# Questions at a leucine-centred site: a 64-residue minibinder on a bacterial M15A peptidase domain

One exposed leucine draws the eye at this site. It sits where a loop runs into a helix, with glycine beside it and serine nearby, and four side chains of the starting binder converge on it. The target is a Peptidase M15A C-terminal domain-containing protein from Bacteria.

Target sequence: MSNTNKKSNSNHSSKKEKSFSNYKRRNKNKSQSSHYSKSKLKKKPFTNKISDHFSKNDFACKETGKLRISLGLVGALEELRGVTQKRITIVKGYECPEVAESKGQLKRNFHTQGLAADIQIANMSIQEVFKAAEALESISGIGLNIKEDYVHIDTRKAERLVWVEEGDEDVPLTDSNRQQYLSD

Starting binder sequence: MRYDRLFEYQRERLEEFKEENPDRFEEFKKASGGKSMEEMVEKAFKDPDINDLFFELVFFEDEE

Folding the sequences together gives this model.
């Protein structure tokens, strides 16, 4: 048997890899190879799932594959899944601050903090999704995006805020304009 | 409490993690300051930094 061990390498260092500050998967194989463009998130099933209905891949930044997600957001989504009994699609979850900036967005927003998701729910209009989310105490920010056909939710630790996303503007929802947007 | 099932999911995952990688488990326990599985999960729910560390250490199987 040829002596392969010496070159076998890095694995002996599985404990070495525990420098834990910004671990390898985050950098070593960044876009150069297996990272996020192909299937690096197709690991063993139980390490990929983070709850009964959601997996890391549901929330990972589409451009970088990096992930930041709060358990509070996952909990709110599982609650919404439970009350609607319908599949929830995460249109946008975490977004790296640099990706947000490259799109002309603030580097600090609830998606870059892992506190927000833009969602759709099977067989529900976005108006129905909005109303279902609004009924949940755990969801704080709720935005209706008619043009792109999704609902934004977030678990900000602040007073509830509800709005309509119109292009570059957020229009607050009030008793006087609510029917205009939610009666569809 | 309101997330009973999600809380239990994370507690079960953390018990599995302890068996899979005792050294990384001890590192998370030390960093979280929790004294029990339940307390460690509670801290991950409540503290953004512990939350981030939980996903970094416990949910990432490093195949490098």
């Amino acid at each position: 048997m040829s002596n392969t061990n010496k070159k076998s390498n890095s694995n002996h260092s599985s404990k070495k890899e525990k420098s834990f500050s910004n671990y390898k998967r985050r950098n070593k194989n960044k876009s150069q190879s297996s990272h996020y463009s192909k299937s690096k998130l197709k690991k063993k099933p139980f390490t990929n799932k983070i709850s009964d209905h959601f997996s890391k891949n549901d929330f990972a930044c589409k451009e970088t594959g990096k992930l930041r997600i709060s358990l509070g957001l996952v909990g709110a989504l599982e609650e919404l899944r439970g009350v609607t009994q319908k599949r929830i699609t995460i249109v946008k979850g975490y977004e790296c601050p640099e990706v947000a900036e490259s799109k002309g967005q603030l580097k600090r927003n609830f998606h870059t903090q892992g506190l927000a998701a833009d969602i759709q729910i099977a067989n529900m209009s976005i108006q129905e999704v909005f109303k279902a989310a609004e009924a949940l105490e755990s969801i704080s920010g709720i935005g209706l995006n008619i043009k792109e056909d999704y609902v934004h939710i977030d678990t900000r630790k602040a007073e509830r805020l509800v709005w309509v996303e119109e292009g570059d503007e957020d229009v607050p929802l009030t008793d006087s304009n609510r029917q205009q947007y939610l009666s569809d | 409490m309101r997330y009973d099932r999600l809380f239990e999911y994370q507690r079960e995952r953390l018990e599995e993690f302890k068996e899979e990688n005792p050294d990384r488990f001890e590192e998370f326990k030390k960093a979280s300051g929790g004294k029990s599985m339940e307390e460690m999960v509670e801290k991950a729910f409540k503290d953004p930094d512990i939350n981030d560390l939980f996903f970094e250490l416990v949910f990432f199987e490093d195949e490098e």

That leucine is the target's L71; the binder's Q10, F45, F54 and F55 all pack against it. Every structure and every outcome here is computed, not measured. Each step is compared with the incumbent, the best design so far, and its substitutions are carried forward only if it becomes the new incumbent.

## Helix 1 and the C-terminal tail

Problem: The first step makes E20R + E61I. On helix 1 of the binder, E20 only grazes the target's F46; in the tail loop, E61 only grazes the target's K43. Could you tell me whether this pair tends to improve or spoil binding to the target?

Solution: It is predicted to spoil it, and the starting design remains the incumbent. R20 finds no lasting partner and I61 merely brushes the target's T47, while the binder shifts and its Y9 gains packing on K49. Neither new side chain secures a firm contact, which may be part of the loss.

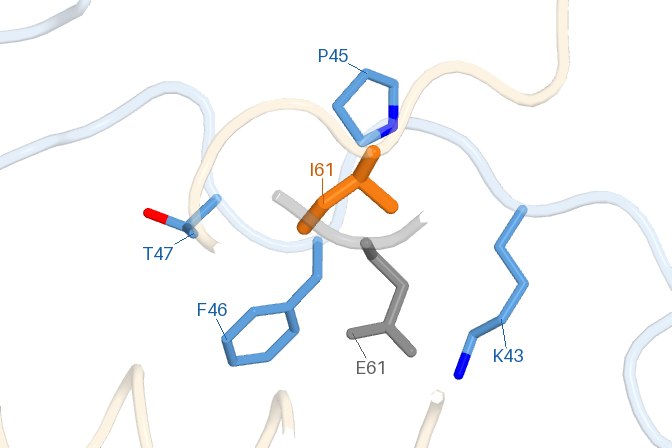
Close-up of E61I, with the old side chain gray, the new one orange and target residues K43, P45, F46 and T47 blue. Dashes in these pictures mark polar contacts in a single prediction; the text counts only contacts that most of the models share.

Problem: The next step makes L6I + R24L. L6, on helix 1, packs on the target's S51 and V74. R24, on helix 2, touches nothing steadily. Estimate whether the pair improves, impairs or maintains binding.

Solution: It likely impairs binding, so the incumbent stays. The binder settles differently: I6 packs on S51 and G75 rather than V74, and L24 packs on the target's Y23. Leucine and isoleucine are similarly nonpolar, so a difference in shape is the likelier issue at position 6, though R24L may contribute.

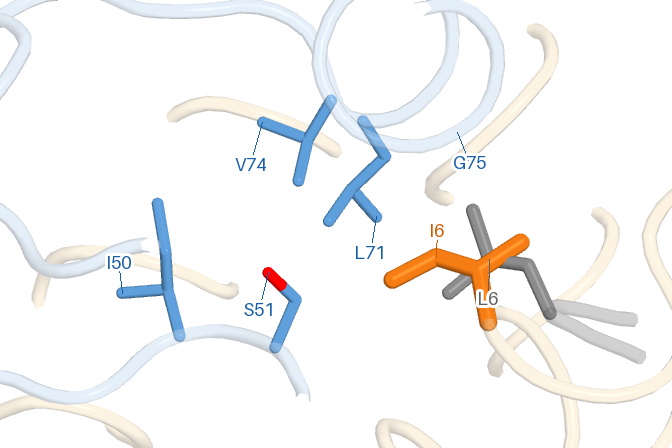
Close-up of L6I beside target residues I50, S51, L71, V74 and G75.

Problem: How is binding affected by L6V + D52K? L6 again starts on the target's S51 and V74. D52, on helix 4, packs on the target's R68 and forms a salt bridge with it.

Solution: Very negatively, by prediction, and the incumbent is unchanged. No trustworthy placement emerges, so there are no new contacts to read. K52 would bring a positive charge towards R68 in place of a negative one, a plausible cause, but the shorter V6 changed at the same time.

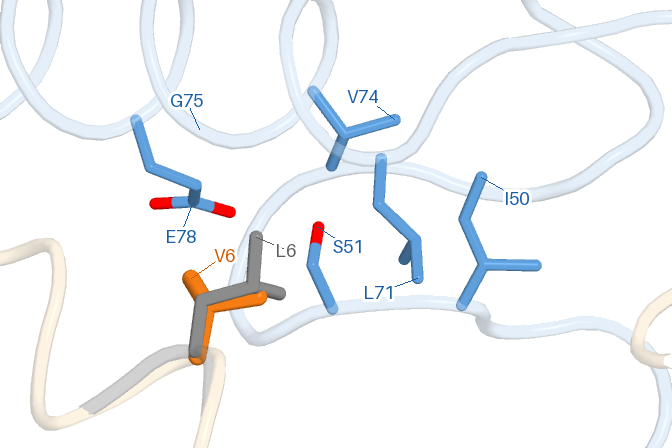
Close-up of L6V laid onto the earlier design's pose, with target residues I50, S51, L71, V74, G75 and E78.

## Helices 3 and 4 around L71 and I50

Problem: This step makes A44E + D62N. A44, on helix 3, lightly touches the target's L71, and D62, in the tail, lightly touches the target's K43. Does the pair tend to improve or spoil binding?

Solution: It is predicted to spoil it badly; the incumbent holds. The model cannot place the variant reliably. A charged E44 next to nonpolar L71 is a reasonable suspect, but D62N also removes a negative charge near a lysine, and nothing separates the two.

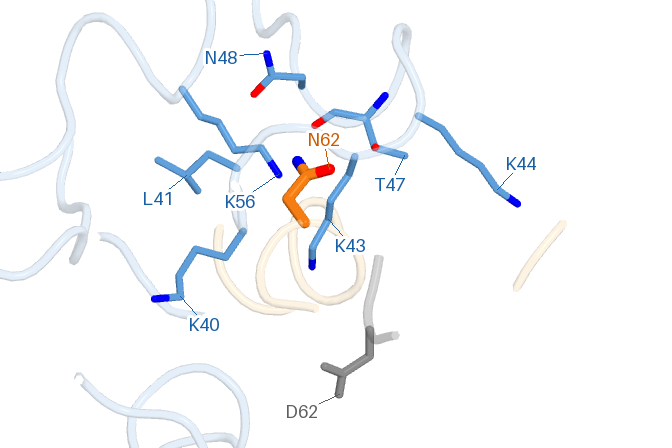
Close-up of D62N laid onto the earlier design's pose, with target residues K40, L41, K43, K44, T47, N48 and K56.

Problem: Now F45R + E61N. F45, on helix 3, packs on the target's L71, while E61 grazes K43. Estimate whether binding improves, declines or holds steady.

Solution: It likely declines, by a wide margin, and the incumbent stays. Again the predicted arrangement is too uncertain to give contacts. R45 would swap a nonpolar ring for a charged chain facing L71, which probably suits that surface poorly; the share due to E61N is unknown.

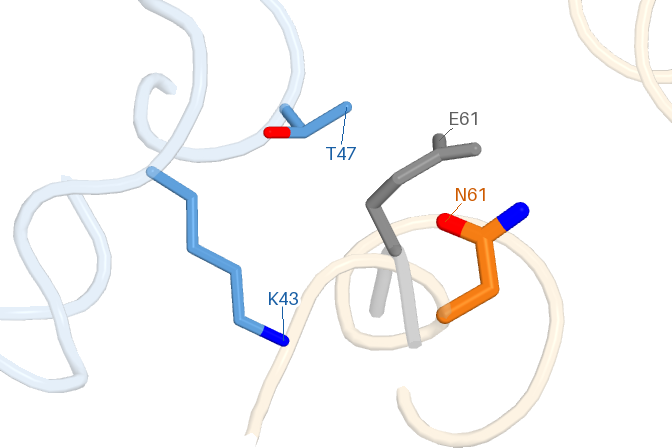
Close-up of E61N laid onto the earlier design's pose, with target residues K43 and T47.

Problem: How is binding affected by F59L + E63A? F59, on helix 4, packs on the target's I50, and its backbone hydrogen-bonds to K56. E63, in the tail, brushes K43.

Solution: Strongly negatively, in the prediction, so nothing is carried forward. The binder shifts, L59 has only a slight touch on I50, the backbone bond to K56 is gone, and A63 meets nothing. Leucine has no aromatic ring with which to cover I50, a likely factor, though the step also altered E63.

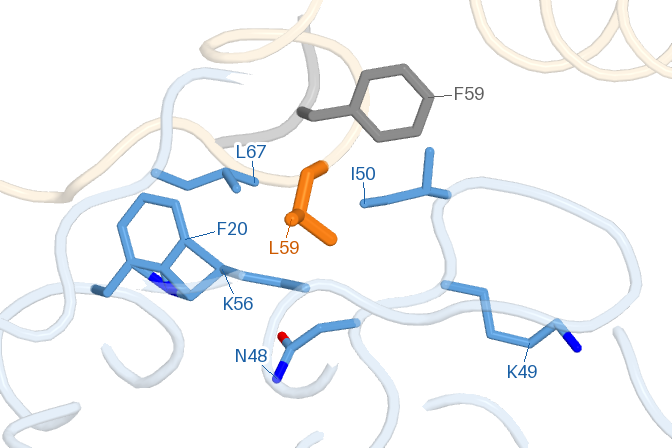
Close-up of F59L, with the old binder laid onto the new pose and target residues F20, N48, K49, I50, K56 and L67.

Problem: The following step makes R24Q + F54I. R24 has no steady contact, and F54, on helix 4, packs on the target's L71. Is the pair inclined to improve binding or to spoil it?

Solution: To spoil it, and heavily, according to the prediction; the incumbent remains. The variant has no dependable modelled position. I54 is still nonpolar but lacks the aromatic ring that F54 lays against L71, which may matter. The contacts alone cannot confirm that.

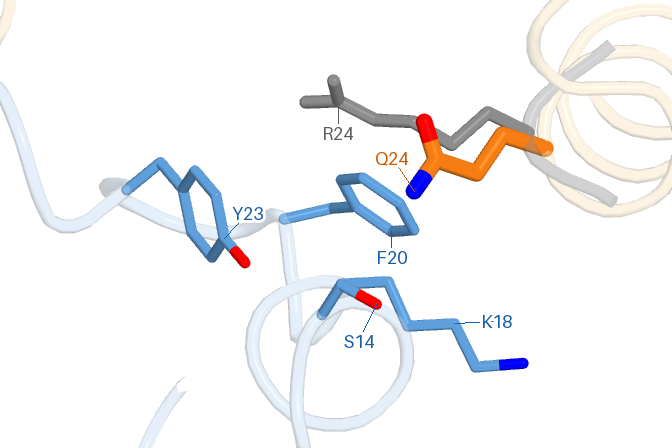
Close-up of R24Q laid onto the earlier design's pose, with target residues S14, K18, F20 and Y23.

Problem: Estimate the effect of Q10Y + F59W. Q10, on helix 1, hydrogen-bonds through its side chain to the backbone of the target's I50 and packs on L71. F59 packs on I50, with its backbone bonded to K56.

Solution: Binding is likely much impaired, and the incumbent stays. Y10 keeps the bond to I50 and packs on both I50 and L71, yet W59 moves to K49, losing I50 and K56. As the binder shifts, N51 loses its packing on S70, F54 on L71 and F55 on I50. Tryptophan's greater bulk may not fit where phenylalanine did.

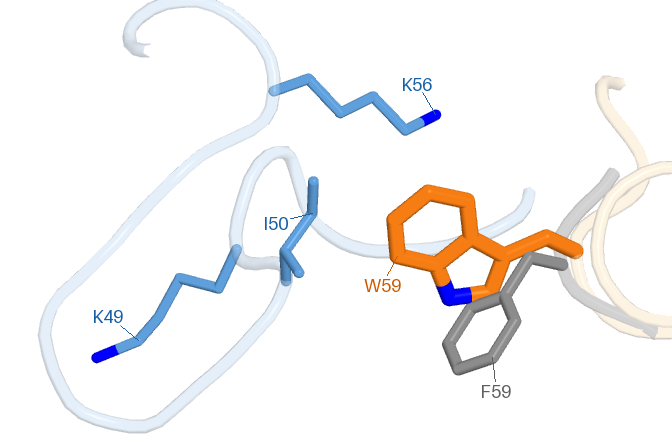
Close-up of F59W, with the old binder laid onto the new pose and target residues K49, I50 and K56.

## The two ends of the binder

Problem: How is binding affected by R2K + Y3F? Both residues lie in the N-terminal loop. R2 has no steady contact; Y3 packs on the target's G75 and A76.

Solution: Positively, by prediction, and this design becomes the incumbent, with K2 and F3 carried forward. F3 keeps G75 and A76 and adds S138, which K2 also packs against. Losing the tyrosine's polar hydroxyl may suit the small, nonpolar G75 and A76, but the two substitutions came together and the binder shifted.

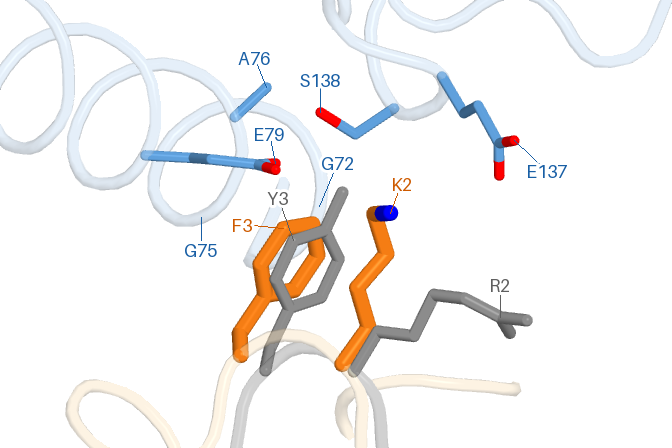
Close-up of Y3F and R2K, with target residues G72, G75, A76, E79, E137 and S138.

Problem: On top of those, a step makes F60G + E61I. In the new incumbent, the binder's F60 packs on the target's K24, and E61 barely reaches T47. Would you expect this to improve or spoil binding?

Solution: It is predicted to improve it, so G60 and I61 are carried forward too. I61 now packs on K56, L67 and I69, while G60 just skims F46. The binder shifts, and Y9 trades packing on D52 for a side-chain hydrogen bond to the backbone of K49. A nonpolar I61 probably suits L67 and I69. In the first step the same residue reached only T47, so its value appears to depend on the pose.

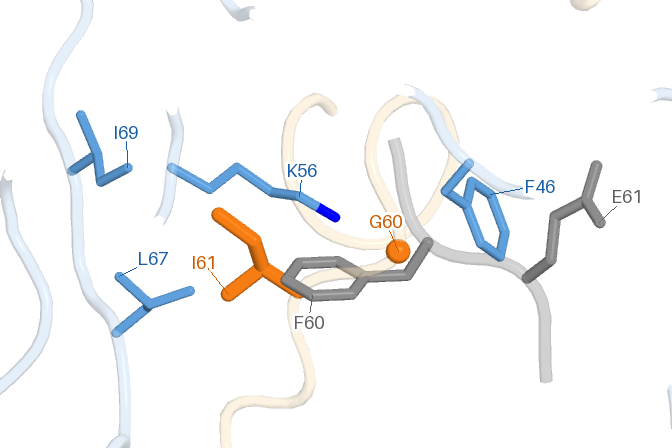
Close-up of E61I and F60G, with the old binder laid onto the new pose and target residues F46, K56, L67 and I69.

Problem: Estimate whether E20N + E63V improves, impairs or maintains binding. In the current incumbent, neither E20 nor E63 has a steady contact with the target.

Solution: It likely maintains binding, and the incumbent is kept. N20 packs on the target's K44 and V63 lightly meets L67, with a shift of the binder. These small additions at the margin seem to bring no clear net gain.

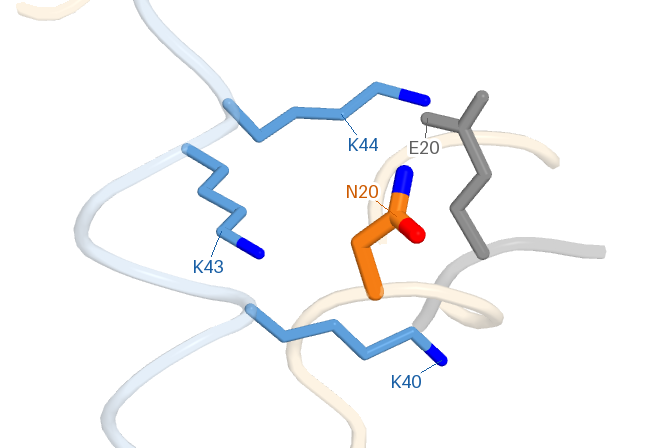
Close-up of E20N, with target residues K40, K43 and K44.

## The aromatic face of helices 3 and 4

Problem: How is binding affected by F45Y + F55L? F45 packs on the target's L71. F55, on helix 4, packs on I50, I69, S70 and L71.

Solution: Negatively, the prediction says, and the incumbent stands. Y45 holds L71 and adds G72, but L55 keeps only I69. The binder shifts: L6 gains G75 and E78 and F7 gains L71, while F3 loses G75 and R5 loses both packing and salt bridge with D52. The smaller, ringless L55 covers less of the target, a probable contributor.

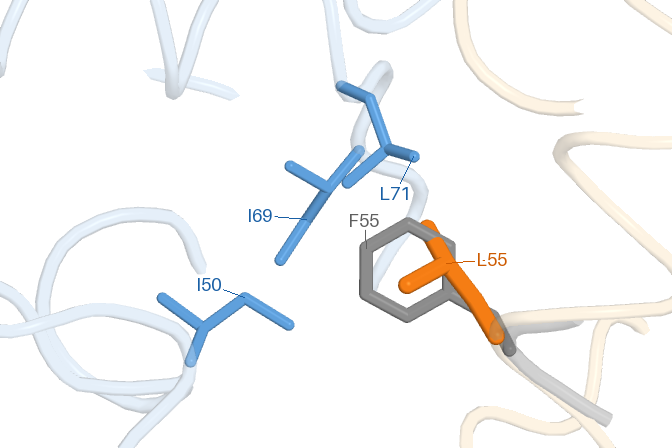
Close-up of F55L, with the old binder laid onto the new pose and target residues I50, I69 and L71.

Problem: Does L53W + F59Y tend to improve or spoil binding? L53, on helix 4, has no steady contact. F59 packs on the target's T47 and I50, and its backbone bonds to K56.

Solution: It seems to do neither in the prediction, so the incumbent is retained. W53 still touches nothing steadily. Y59 keeps I50 and the backbone bond to K56 but drops T47, and Y9 loses its bond to K49 as the binder shifts. Tyrosine preserves the aromatic ring, which may explain why position 59 accepts it.

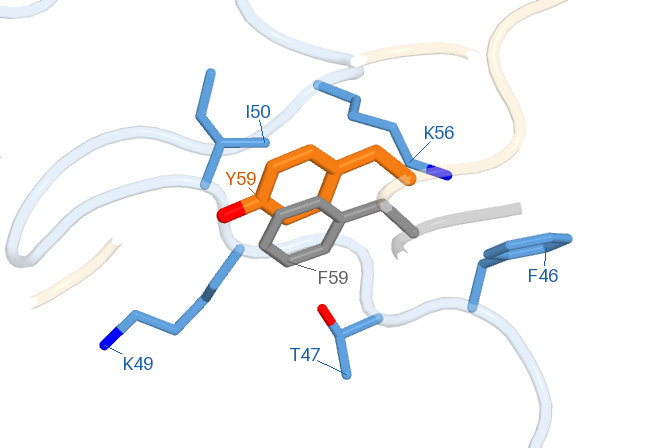
Close-up of F59Y, with target residues F46, T47, K49, I50 and K56.

## Helix 1 beside D52, and N51 on helix 4

Problem: Estimate the effect of Y9Q + R24S. Y9, on helix 1, hydrogen-bonds to the backbone of the target's K49 and packs on I50 and S51; R24 is without steady contact.

Solution: Binding is likely maintained, and the incumbent does not change. Q9 hydrogen-bonds to the target's D52, and S24 faintly touches L41. The binder shifts, and its R13 now bonds to the backbones of K49 and I50 and packs on I50. These new polar contacts may offset what Y9 gave up.

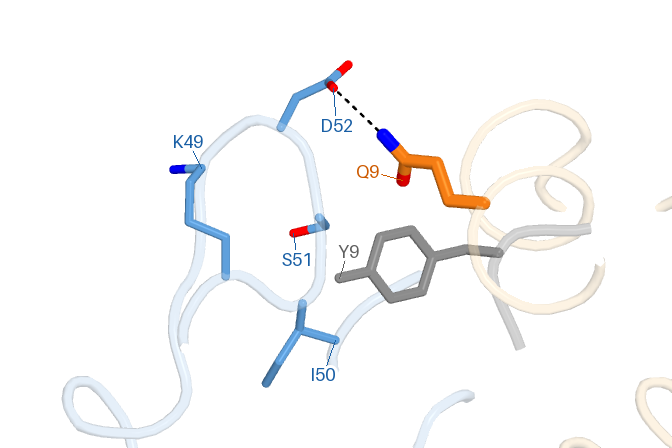
Close-up of Y9Q, with target residues K49, I50, S51 and D52.

Problem: How is binding affected by F3W + R5K? F3 packs on the target's G75 and S138. R5, on helix 1, packs on D52 and forms a salt bridge with it.

Solution: Negatively, as modelled, and the incumbent stays. Neither W3 nor K5 has a steady contact. With the shift, F45 gains G72 but L6 loses S51. Lysine keeps the positive charge yet fails to engage D52 here, so the lost salt bridge is a likely cost, alongside the lost F3 packing.

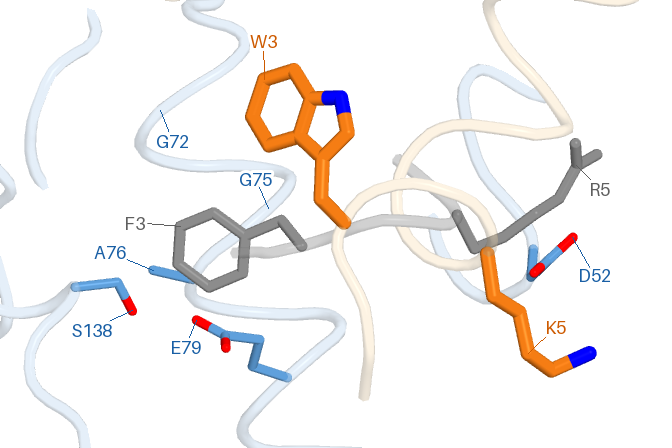
Close-up of F3W and R5K, with target residues D52, G72, G75, A76, E79 and S138.

Problem: Would L6E + I61V tend to improve binding or spoil it? L6 packs on the target's S51 and V74, and I61 on K56, L67 and I69.

Solution: It is predicted to spoil it severely; the incumbent is untouched. E6 packs on G75 and E78, and V61 keeps only L67. Y9 regains D52 but loses its bond to K49, F3 gains G72, and R5 no longer packs on D52. E6 lies close to E78, and two negative charges there probably repel, though the trimmed I61 contact may add to the loss.

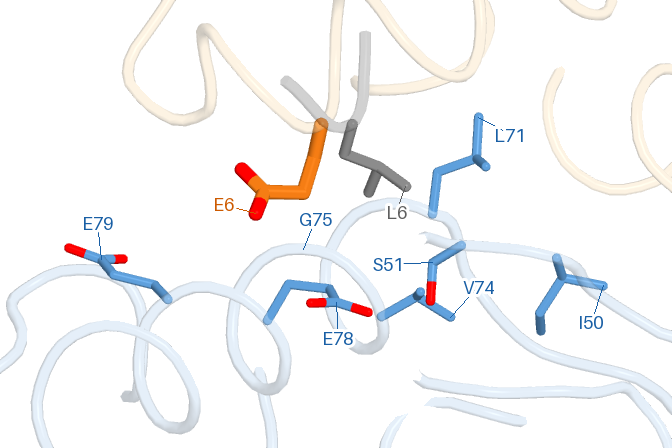
Close-up of L6E, with target residues I50, S51, L71, V74, G75, E78 and E79.

Problem: Estimate whether Y9Q + N51M improves, impairs or maintains binding. Y9 has the contacts described above. N51, on helix 4, uses its side chain to hydrogen-bond to the backbones of the target's I69 and L71, and packs on S70.

Solution: It likely impairs binding greatly, leaving the incumbent in place. The binder adopts a different pose. Q9 again bonds to D52, but M51 only packs on L71. Methionine's nonpolar side chain cannot replace those hydrogen bonds. Since Y9Q was tolerated alongside R24S, suspicion leans towards N51M without proving it.

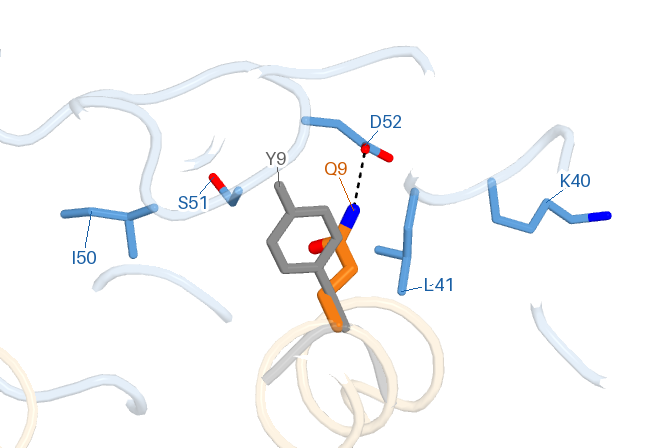
Close-up of Y9Q, with the old binder laid onto the new pose and target residues K40, L41, I50, S51 and D52.

Problem: How is binding affected by R5Q + N51A? R5 holds the target's D52 by packing and a salt bridge; N51 bonds to the backbones of I69 and L71.

Solution: Very negatively, in the prediction, and the incumbent survives. No believable placement results. Alanine cannot make N51's side-chain hydrogen bonds, and uncharged Q5 cannot form the salt bridge, so either loss could be responsible.

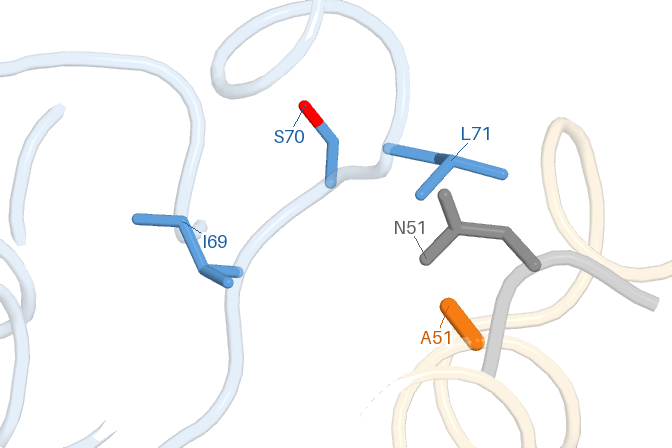
Close-up of N51A, with target residues I69, S70 and L71.

## What this target wants from a binder

The best design overall is the one carrying R2K, Y3F, F60G and E61I, predicted to bind better than the start.

Final binder sequence: MKFDRLFEYQRERLEEFKEENPDRFEEFKKASGGKSMEEMVEKAFKDPDINDLFFELVFGIDEE

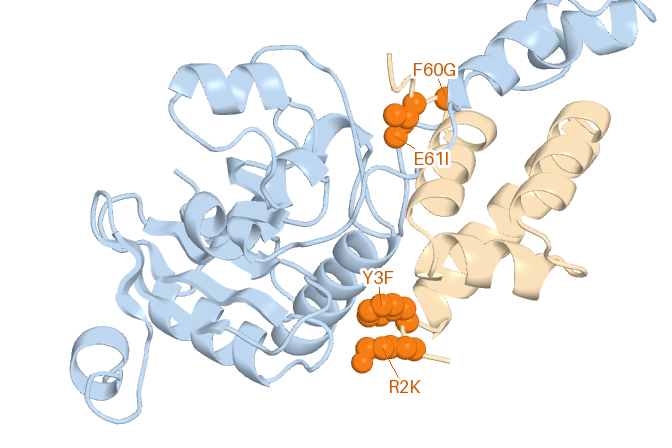
The whole final complex, with the target pale blue, the binder pale orange and the side chains that differ from the start shown as orange spheres.

The predictions favor a nonpolar, largely aromatic face over the target's I50, I69 and L71. Binder positions 45 and 55 look best as phenylalanine, and 59 wants an aromatic ring of moderate size: tyrosine holds up, whereas the steps with leucine or tryptophan fare far worse. Position 6 favors leucine against S51 and V74; every step that replaced it lost ground, most clearly interpretable for glutamate near E78.

Around that face, the predictions favor specific polar partners: N51 for the backbones of I69 and L71, R5 for D52, and D52 of the binder for the target's R68. At the ends, F3 suits G75 and S138, and I61 suits K56, L67 and I69, provided the pose lets it reach them.

Positions 9, 20, 24, 53 and 63 seem more forgiving, at least for some changes. What the predictions advise against is charge facing L71, a negative charge near E78, a positive one near R68, and loss of N51's hydrogen bonds. Because every step changed two residues, these remain leanings, not isolated effects.